Antibody Fv designs against a bacterial restriction system protein Mrr-like N-terminal domain-containing protein

Target sequence: MAVPNFQEFFWPLLELASDGQEHTLTEAAEVVARRFGLTEAERNEPLPSGKQTRFWNRLSWARTYLQKAQLLASAGRARFRITERGRKVLEEHPPALDVSYLLE

Starting heavy and light chains, each numbered sequentially: VH: QVQLVQSGAEVKKPGASVKVSCKVSGYTIIDLAIHWVRQAPGKGLEWMGGFIPDINYRIYAQKFQGRVTMTEDTSTDTAYMELSSLRSEDTAVYYCATRVFGESFKLRLDPWGRGTLVTVSS VL: QSALTQPPSASGSPGQSVTISCTGTSSDVRGYDYVSWYQQHPGKAPKLMIYEDSKRPSGVPDRFSGSKSGNTASLTVSGLQAEDEADYYCSSSDYLGLRAVFGTGTKVTVL

All structures and binding changes here were predicted by a computational model, and none was measured.

The light-chain L96S mutation compromised predicted affinity for the target. In CDR-L3, Leu96 had packed against the target's Tyr65, Leu102 and Leu103. Serine kept the backbone hydrogen bond to Tyr65 but packed only on Leu103, which suggested that a small polar side chain covered this hydrophobic patch poorly.

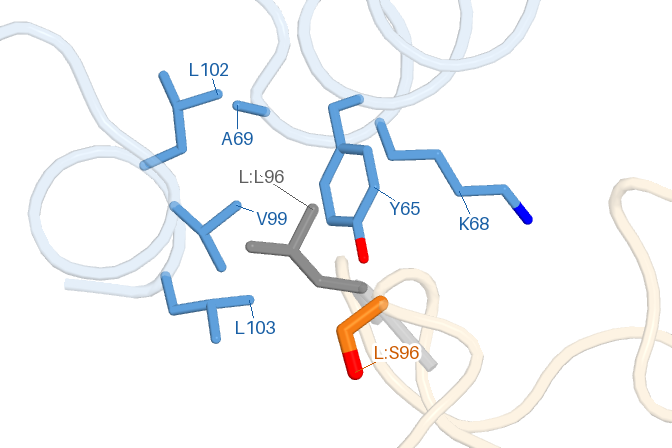
Light-chain L96S near the target's Tyr65, Leu102 and Leu103, with the old side chain gray, the new one orange and target residues blue. Only one of the repeated predictions is pictured each time, with dashes for its possible hydrogen bonds; the description keeps to bonds found in a majority of the models.

Heavy-chain I34V, D54Q and Y57F together strengthened predicted binding and gave a new parent sequence. In CDR-H2, Asp54 had formed a salt bridge with the target's Arg58. Glutamine hydrogen-bonded to that arginine and to the Phe6 backbone, and packed more widely, perhaps helped by its length. Phe57 kept the target's Val99 but lost Ser100, and position 34 stayed off the interface. No mutation could be credited separately.

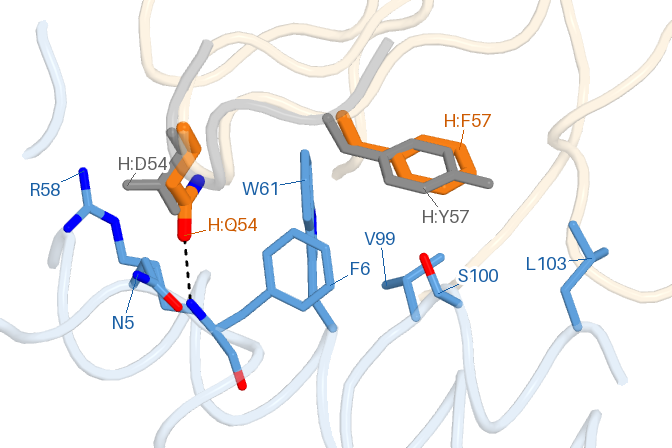
Heavy-chain D54Q and Y57F near the target's Asn5, Phe6, Arg58 and Val99.

With heavy-chain D31L and G102W plus light-chain D33E and Y95W, the binder was predicted to bind far worse. It could not be placed reliably on the target, so the cause was uncertain. Heavy-chain Asp31 had paired with the target's Arg54 and Arg58, which leucine cannot do, and both tryptophans added bulk at the interface.

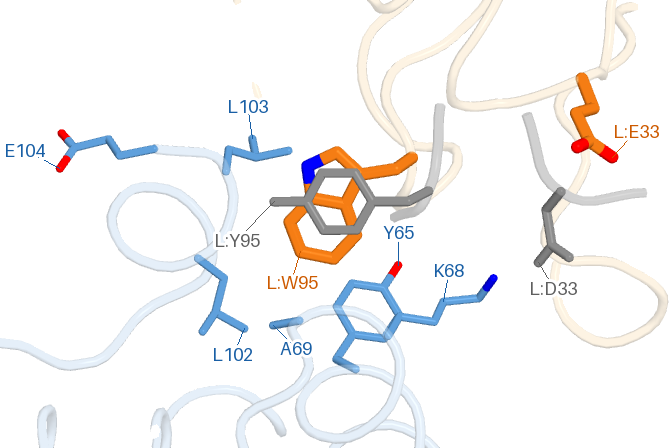
Light-chain Y95W and D33E near the target's Lys68, Ala69 and Leu102.

The light-chain Y34S variant was predicted to bind the target better and became the parent sequence. Neither residue at this CDR-L1 position made a steady target contact, and heavy-chain Phe105 lost its packing on the target's Tyr65 and Lys68. The contacts did not explain the gain.

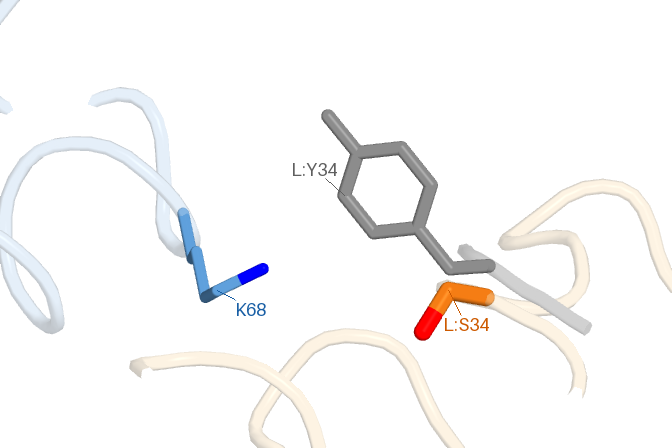
Light-chain Y34S with the target's Lys68.

In silico, the heavy-chain G102D variant's affinity improved over the parent sequence, and the mutation was kept. Gly102 in CDR-H3 had only grazed the target's Gln52, Asn57 and Trp61, whereas Asp102 hydrogen-bonded to Trp61 through its backbone. Replacing a flexible glycine may have steadied the loop.

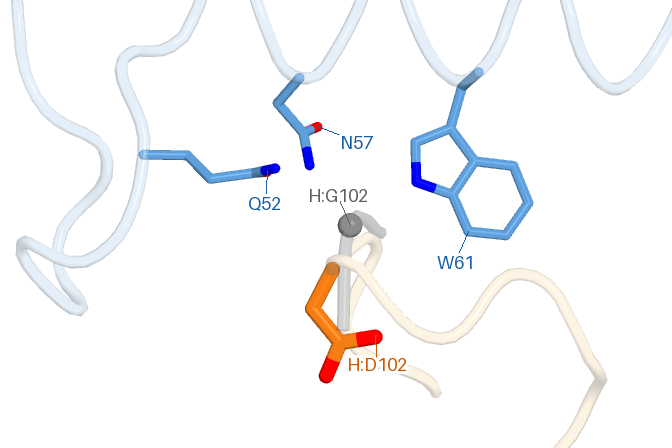
Heavy-chain G102D near the target's Gln52, Asn57 and Trp61.

Heavy-chain G26A with light-chain D33R, L96F and L98M reduced predicted affinity. Light-chain Asp33 had formed a salt bridge with the target's Lys68, which the like-charged arginine lost. Met98 kept only Leu103 of leucine's partners, giving up Tyr65 and Val99, while Phe96 added Ala69 and Ala26 touched nothing steadily. Light-chain Tyr95 also lost its hydrogen bond to the target's Leu102 backbone. Any of these losses could have contributed.

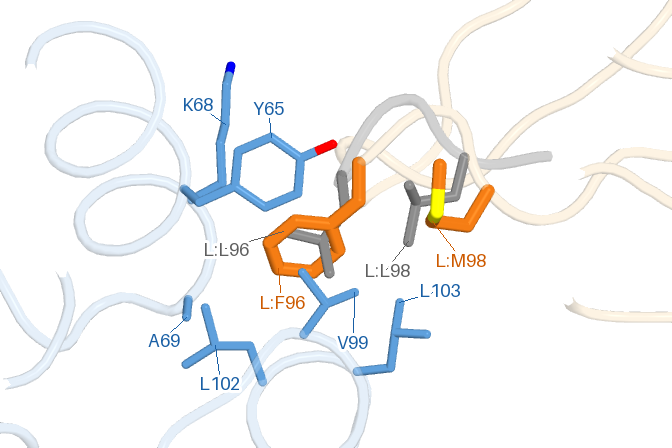
Light-chain L96F and L98M near the target's Tyr65, Val99 and Leu103.

Light-chain L96F alone preserved predicted binding, and the parent sequence stayed unchanged. The ring still packed on the target's Tyr65, Lys68 and Leu103, trading Leu102 for Ala69. Neighboring Tyr95 lost its bond to Leu102 but gained a backbone bond to Lys68. Position 96 apparently tolerated another sizable hydrophobe, so this mutation alone did not account for the previous decline.

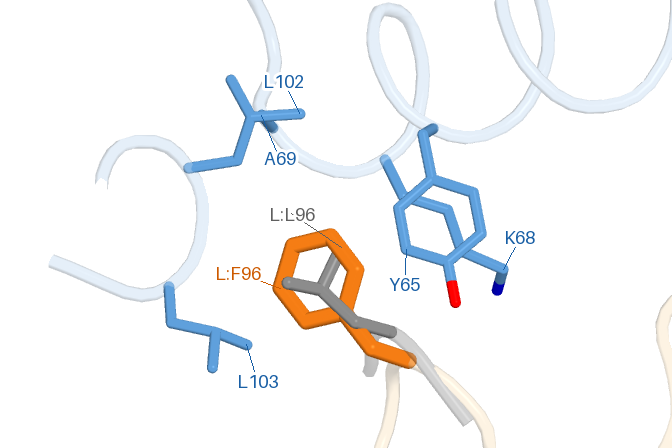
Light-chain L96F near the target's Tyr65, Lys68, Ala69 and Leu103.

Heavy-chain T28S, I55L and D102Y with light-chain L96I left the binder with much worse predicted binding. Thr28 had been peripheral, but Ile55 had packed on the target's Asn5, Phe6, Gln7 and Val99, Asp102 had bonded to Trp61, and Leu96 had covered the hydrophobic patch. No dependable complex emerged to show which change mattered.

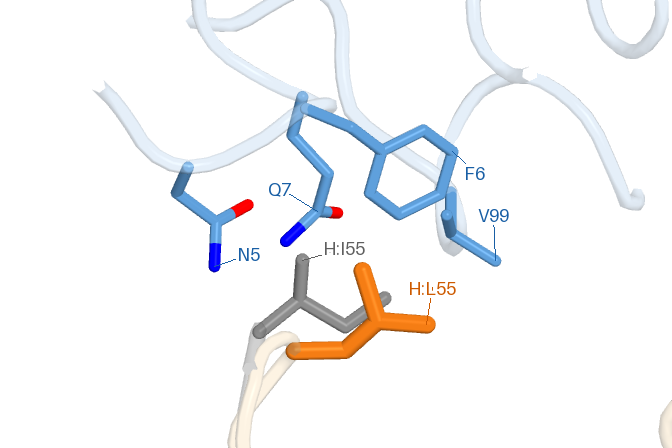
Heavy-chain I55L near the target's Asn5, Phe6, Gln7 and Val99.

The heavy-chain I55E variant was predicted to bind the target worse. Glutamate gained hydrogen bonds to the target's Phe6 and Gln7 backbone but lost Val99, and the salt bridge from light-chain Asp33 to the target's Lys68 disappeared. The new bonds may not have repaid the cost of stripping water from a charge in a partly nonpolar site.

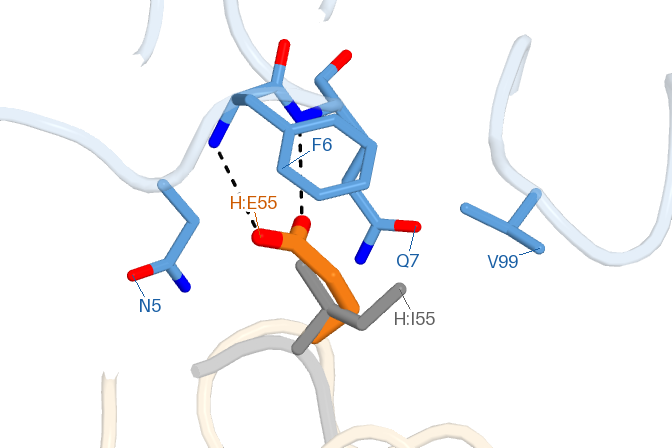
Heavy-chain I55E near the target's Asn5, Phe6, Gln7 and Val99.

For heavy-chain I55Y, computed affinity fell far below that of the parent sequence. Tyrosine touched the same target residues as isoleucine, but heavy-chain Gln54 lost its packing on the target's Phe6 and the Lys68 salt bridge again broke. The ring may have crowded the site, although the contacts hardly explained so large a drop.

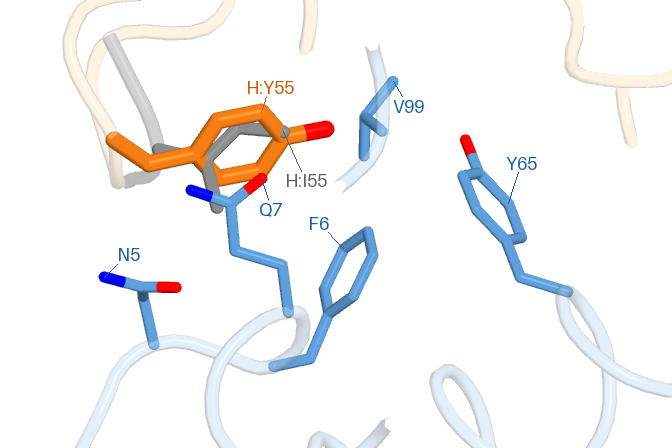
Heavy-chain I55Y near the target's Asn5, Phe6, Gln7 and Val99.

The heavy-chain I55L, V100I, K106D and L107V mutations boosted predicted affinity and were all carried forward. The binder shifted, with Leu55 packing on the target's Phe6 and Trp61 and bonding to Asn5 through its backbone. Heavy-chain Gln54 gained a hydrogen bond to the target's Asn57, while heavy-chain Asp31 lost both salt bridges. The three CDR-H3 replacements made no steady target contacts, but K106D removed a positive charge close to the target's Lys68. Relieved repulsion and new packing were both plausible causes, and neither was isolated.

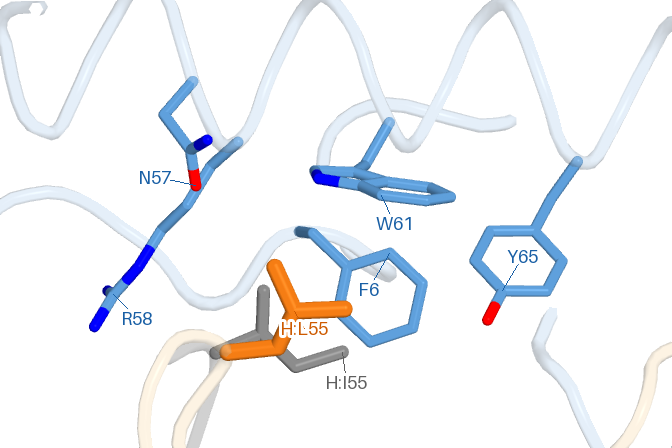
Heavy-chain I55L near the target's Phe6 and Trp61, with the old binder laid onto the new pose.

Heavy-chain Q54D, D102G and D106P with light-chain Y95F greatly weakened predicted binding. Asp54 regained the salt bridge with the target's Arg58 but gave up glutamine's hydrogen bonds to Asn57 and Trp61. Phe95, lacking a hydroxyl, lost the bond to the Leu102 backbone. Gly102 and Pro106 only brushed Trp61, and heavy-chain Glu103 lost the target's Trp61 and Thr64. One salt bridge seemingly could not offset these combined losses.

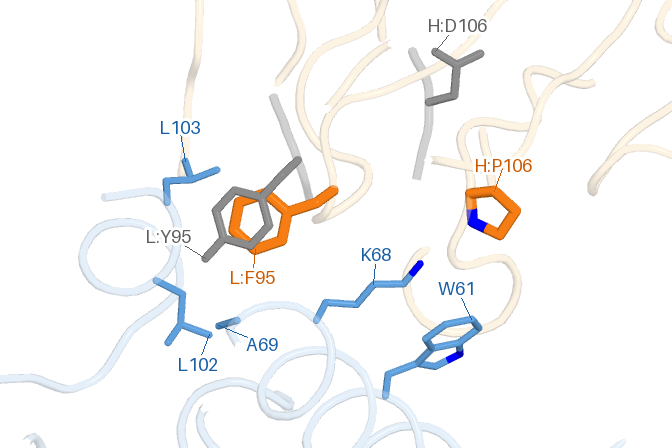
Light-chain Y95F and heavy-chain D106P near the target's Trp61, Lys68 and Leu102.

As for heavy-chain N56I and F105I with light-chain D94E and Y95V, the binder ended up binding far worse in the model, with no trustworthy placement. Asn56 had bonded to the target's Asn5, and Asp94 had touched Leu103. Phe105 had spanned the target's Trp61, Thr64, Tyr65 and Lys68, and Tyr95 had covered Lys68, Ala69, Leu102 and Leu103. Losing both broad rings was a likely but unconfirmed cause.

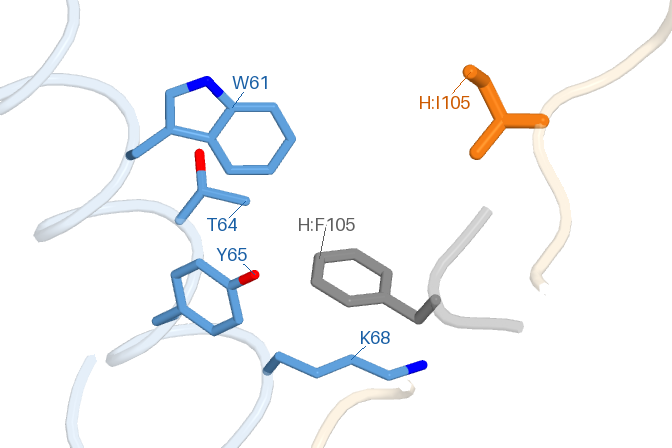
Heavy-chain F105I near the target's Trp61, Thr64, Tyr65 and Lys68, with the variant laid onto the earlier design's pose.

The light-chain Y95W variant was expected to bind the target worse. Tryptophan packed on the same target residues as tyrosine but lost the hydrogen bond to the Leu102 backbone. This suggested that tyrosine's hydroxyl supplied something a larger ring did not replace.

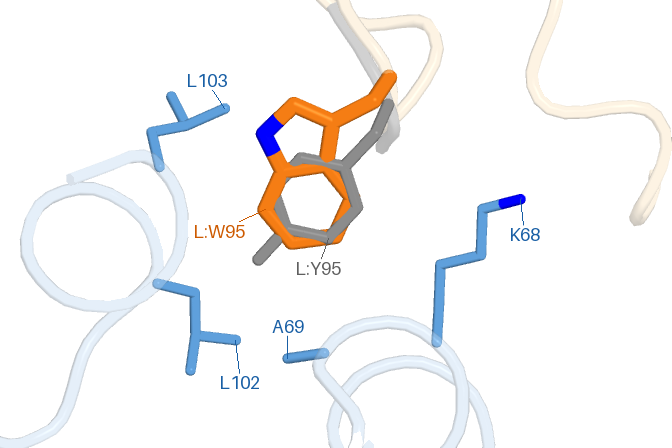
Light-chain Y95W near the target's Lys68, Ala69, Leu102 and Leu103.

In silico, the heavy-chain L55M variant's affinity declined relative to the parent sequence. Methionine kept the target's Phe6 and Trp61 and reached Tyr65, but lost the backbone hydrogen bond to Asn5. A compact, branched side chain may have seated CDR-H2 better than a long, flexible one.

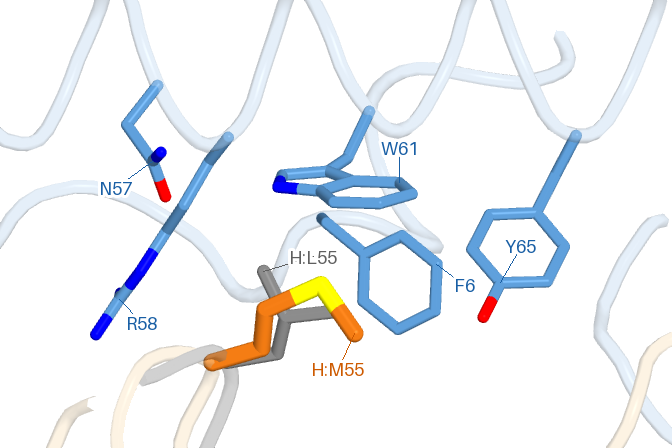
Heavy-chain L55M near the target's Phe6, Trp61 and Tyr65.

The heavy-chain F101M mutation sharply compromised predicted affinity. Phe101 in CDR-H3 had packed on the target's Trp61. Methionine kept that contact and added Phe6 and backbone hydrogen bonds to Asn57 and Trp61. However, the binder moved, separating heavy-chain Ile30 from the target's Pro48 and heavy-chain Gln54 from Asn57. Aromatic packing against Trp61 may have held the parent's orientation.

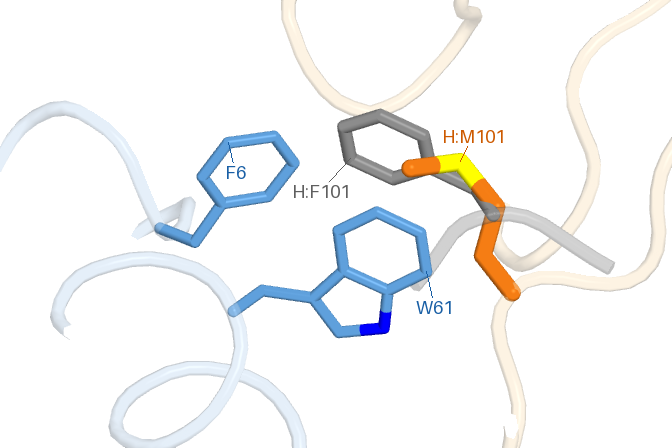
Heavy-chain F101M near the target's Phe6 and Trp61, with the old binder laid onto the new pose.

Heavy-chain Q54T with light-chain L96W and R99F gave much weaker predicted binding. The shorter Thr54 lost the hydrogen bonds to the target's Asn57 and Trp61, making only a backbone bond to Asn5. Trp96 added Ala69 and a backbone bond to Tyr65, but Phe99 lost arginine's packing on Leu103. The binder also shifted, pulling heavy-chain Leu55 off the target's Trp61, and no single mutation could be blamed.

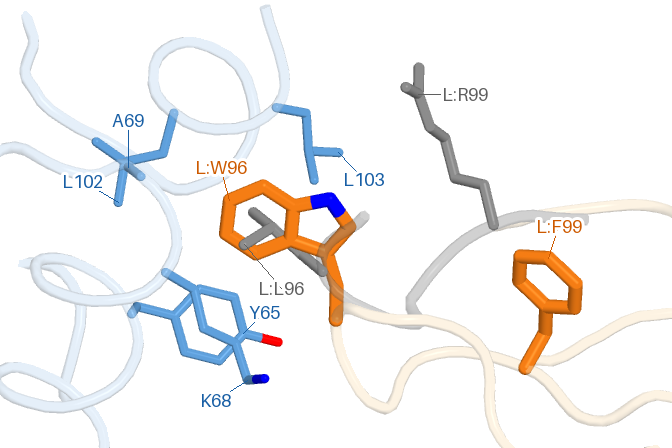
Light-chain L96W and R99F near the target's Tyr65, Lys68 and Leu103.

The best design carried heavy-chain I34V, D54Q, I55L, Y57F, V100I, G102D, K106D and L107V plus light-chain Y34S. It was predicted to bind far better than the starting design, with a confidently modelled interface.

Final sequence: VH: QVQLVQSGAEVKKPGASVKVSCKVSGYTIIDLAVHWVRQAPGKGLEWMGGFIPQLNFRIYAQKFQGRVTMTEDTSTDTAYMELSSLRSEDTAVYYCATRIFDESFDVRLDPWGRGTLVTVSS VL: QSALTQPPSASGSPGQSVTISCTGTSSDVRGYDSVSWYQQHPGKAPKLMIYEDSKRPSGVPDRFSGSKSGNTASLTVSGLQAEDEADYYCSSSDYLGLRAVFGTGTKVTVL

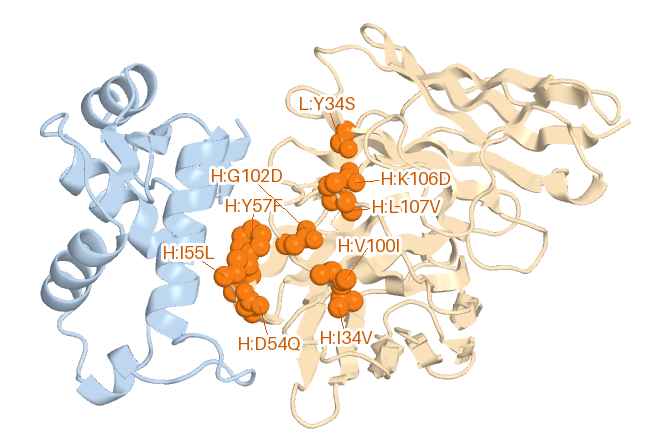
The whole final complex, with the target pale blue, the binder pale orange and side chains that differ from the start as orange spheres.

Overall, the predictions favored covering the target's helical surface with hydrophobic side chains and a few well-placed hydrogen bonds. Heavy-chain Phe101 and Phe105 supplied aromatic rings against the target's Trp61, with Phe105 extending to Thr64, Tyr65 and Lys68. In CDR-H2, the favored combination was Gln54 bonding to the target's Asn57 and Trp61, a branched aliphatic residue at 55 against Phe6, and Phe57 over Phe6, Gln7 and Val99. The light chain did best with tyrosine at 95, bonded to the target's Leu102 backbone, and leucine or phenylalanine at 96 on the Tyr65 and Leu103 patch. Light-chain Ser34 and heavy-chain Asp102 each helped, though neither made a steady target contact in the final model.

The predictions disfavored glutamate, tyrosine or methionine at heavy-chain 55, methionine at heavy-chain 101, tryptophan at light-chain 95 and serine at light-chain 96. Combined mutations also hinted that positive charge near the target's Lys68 was best avoided.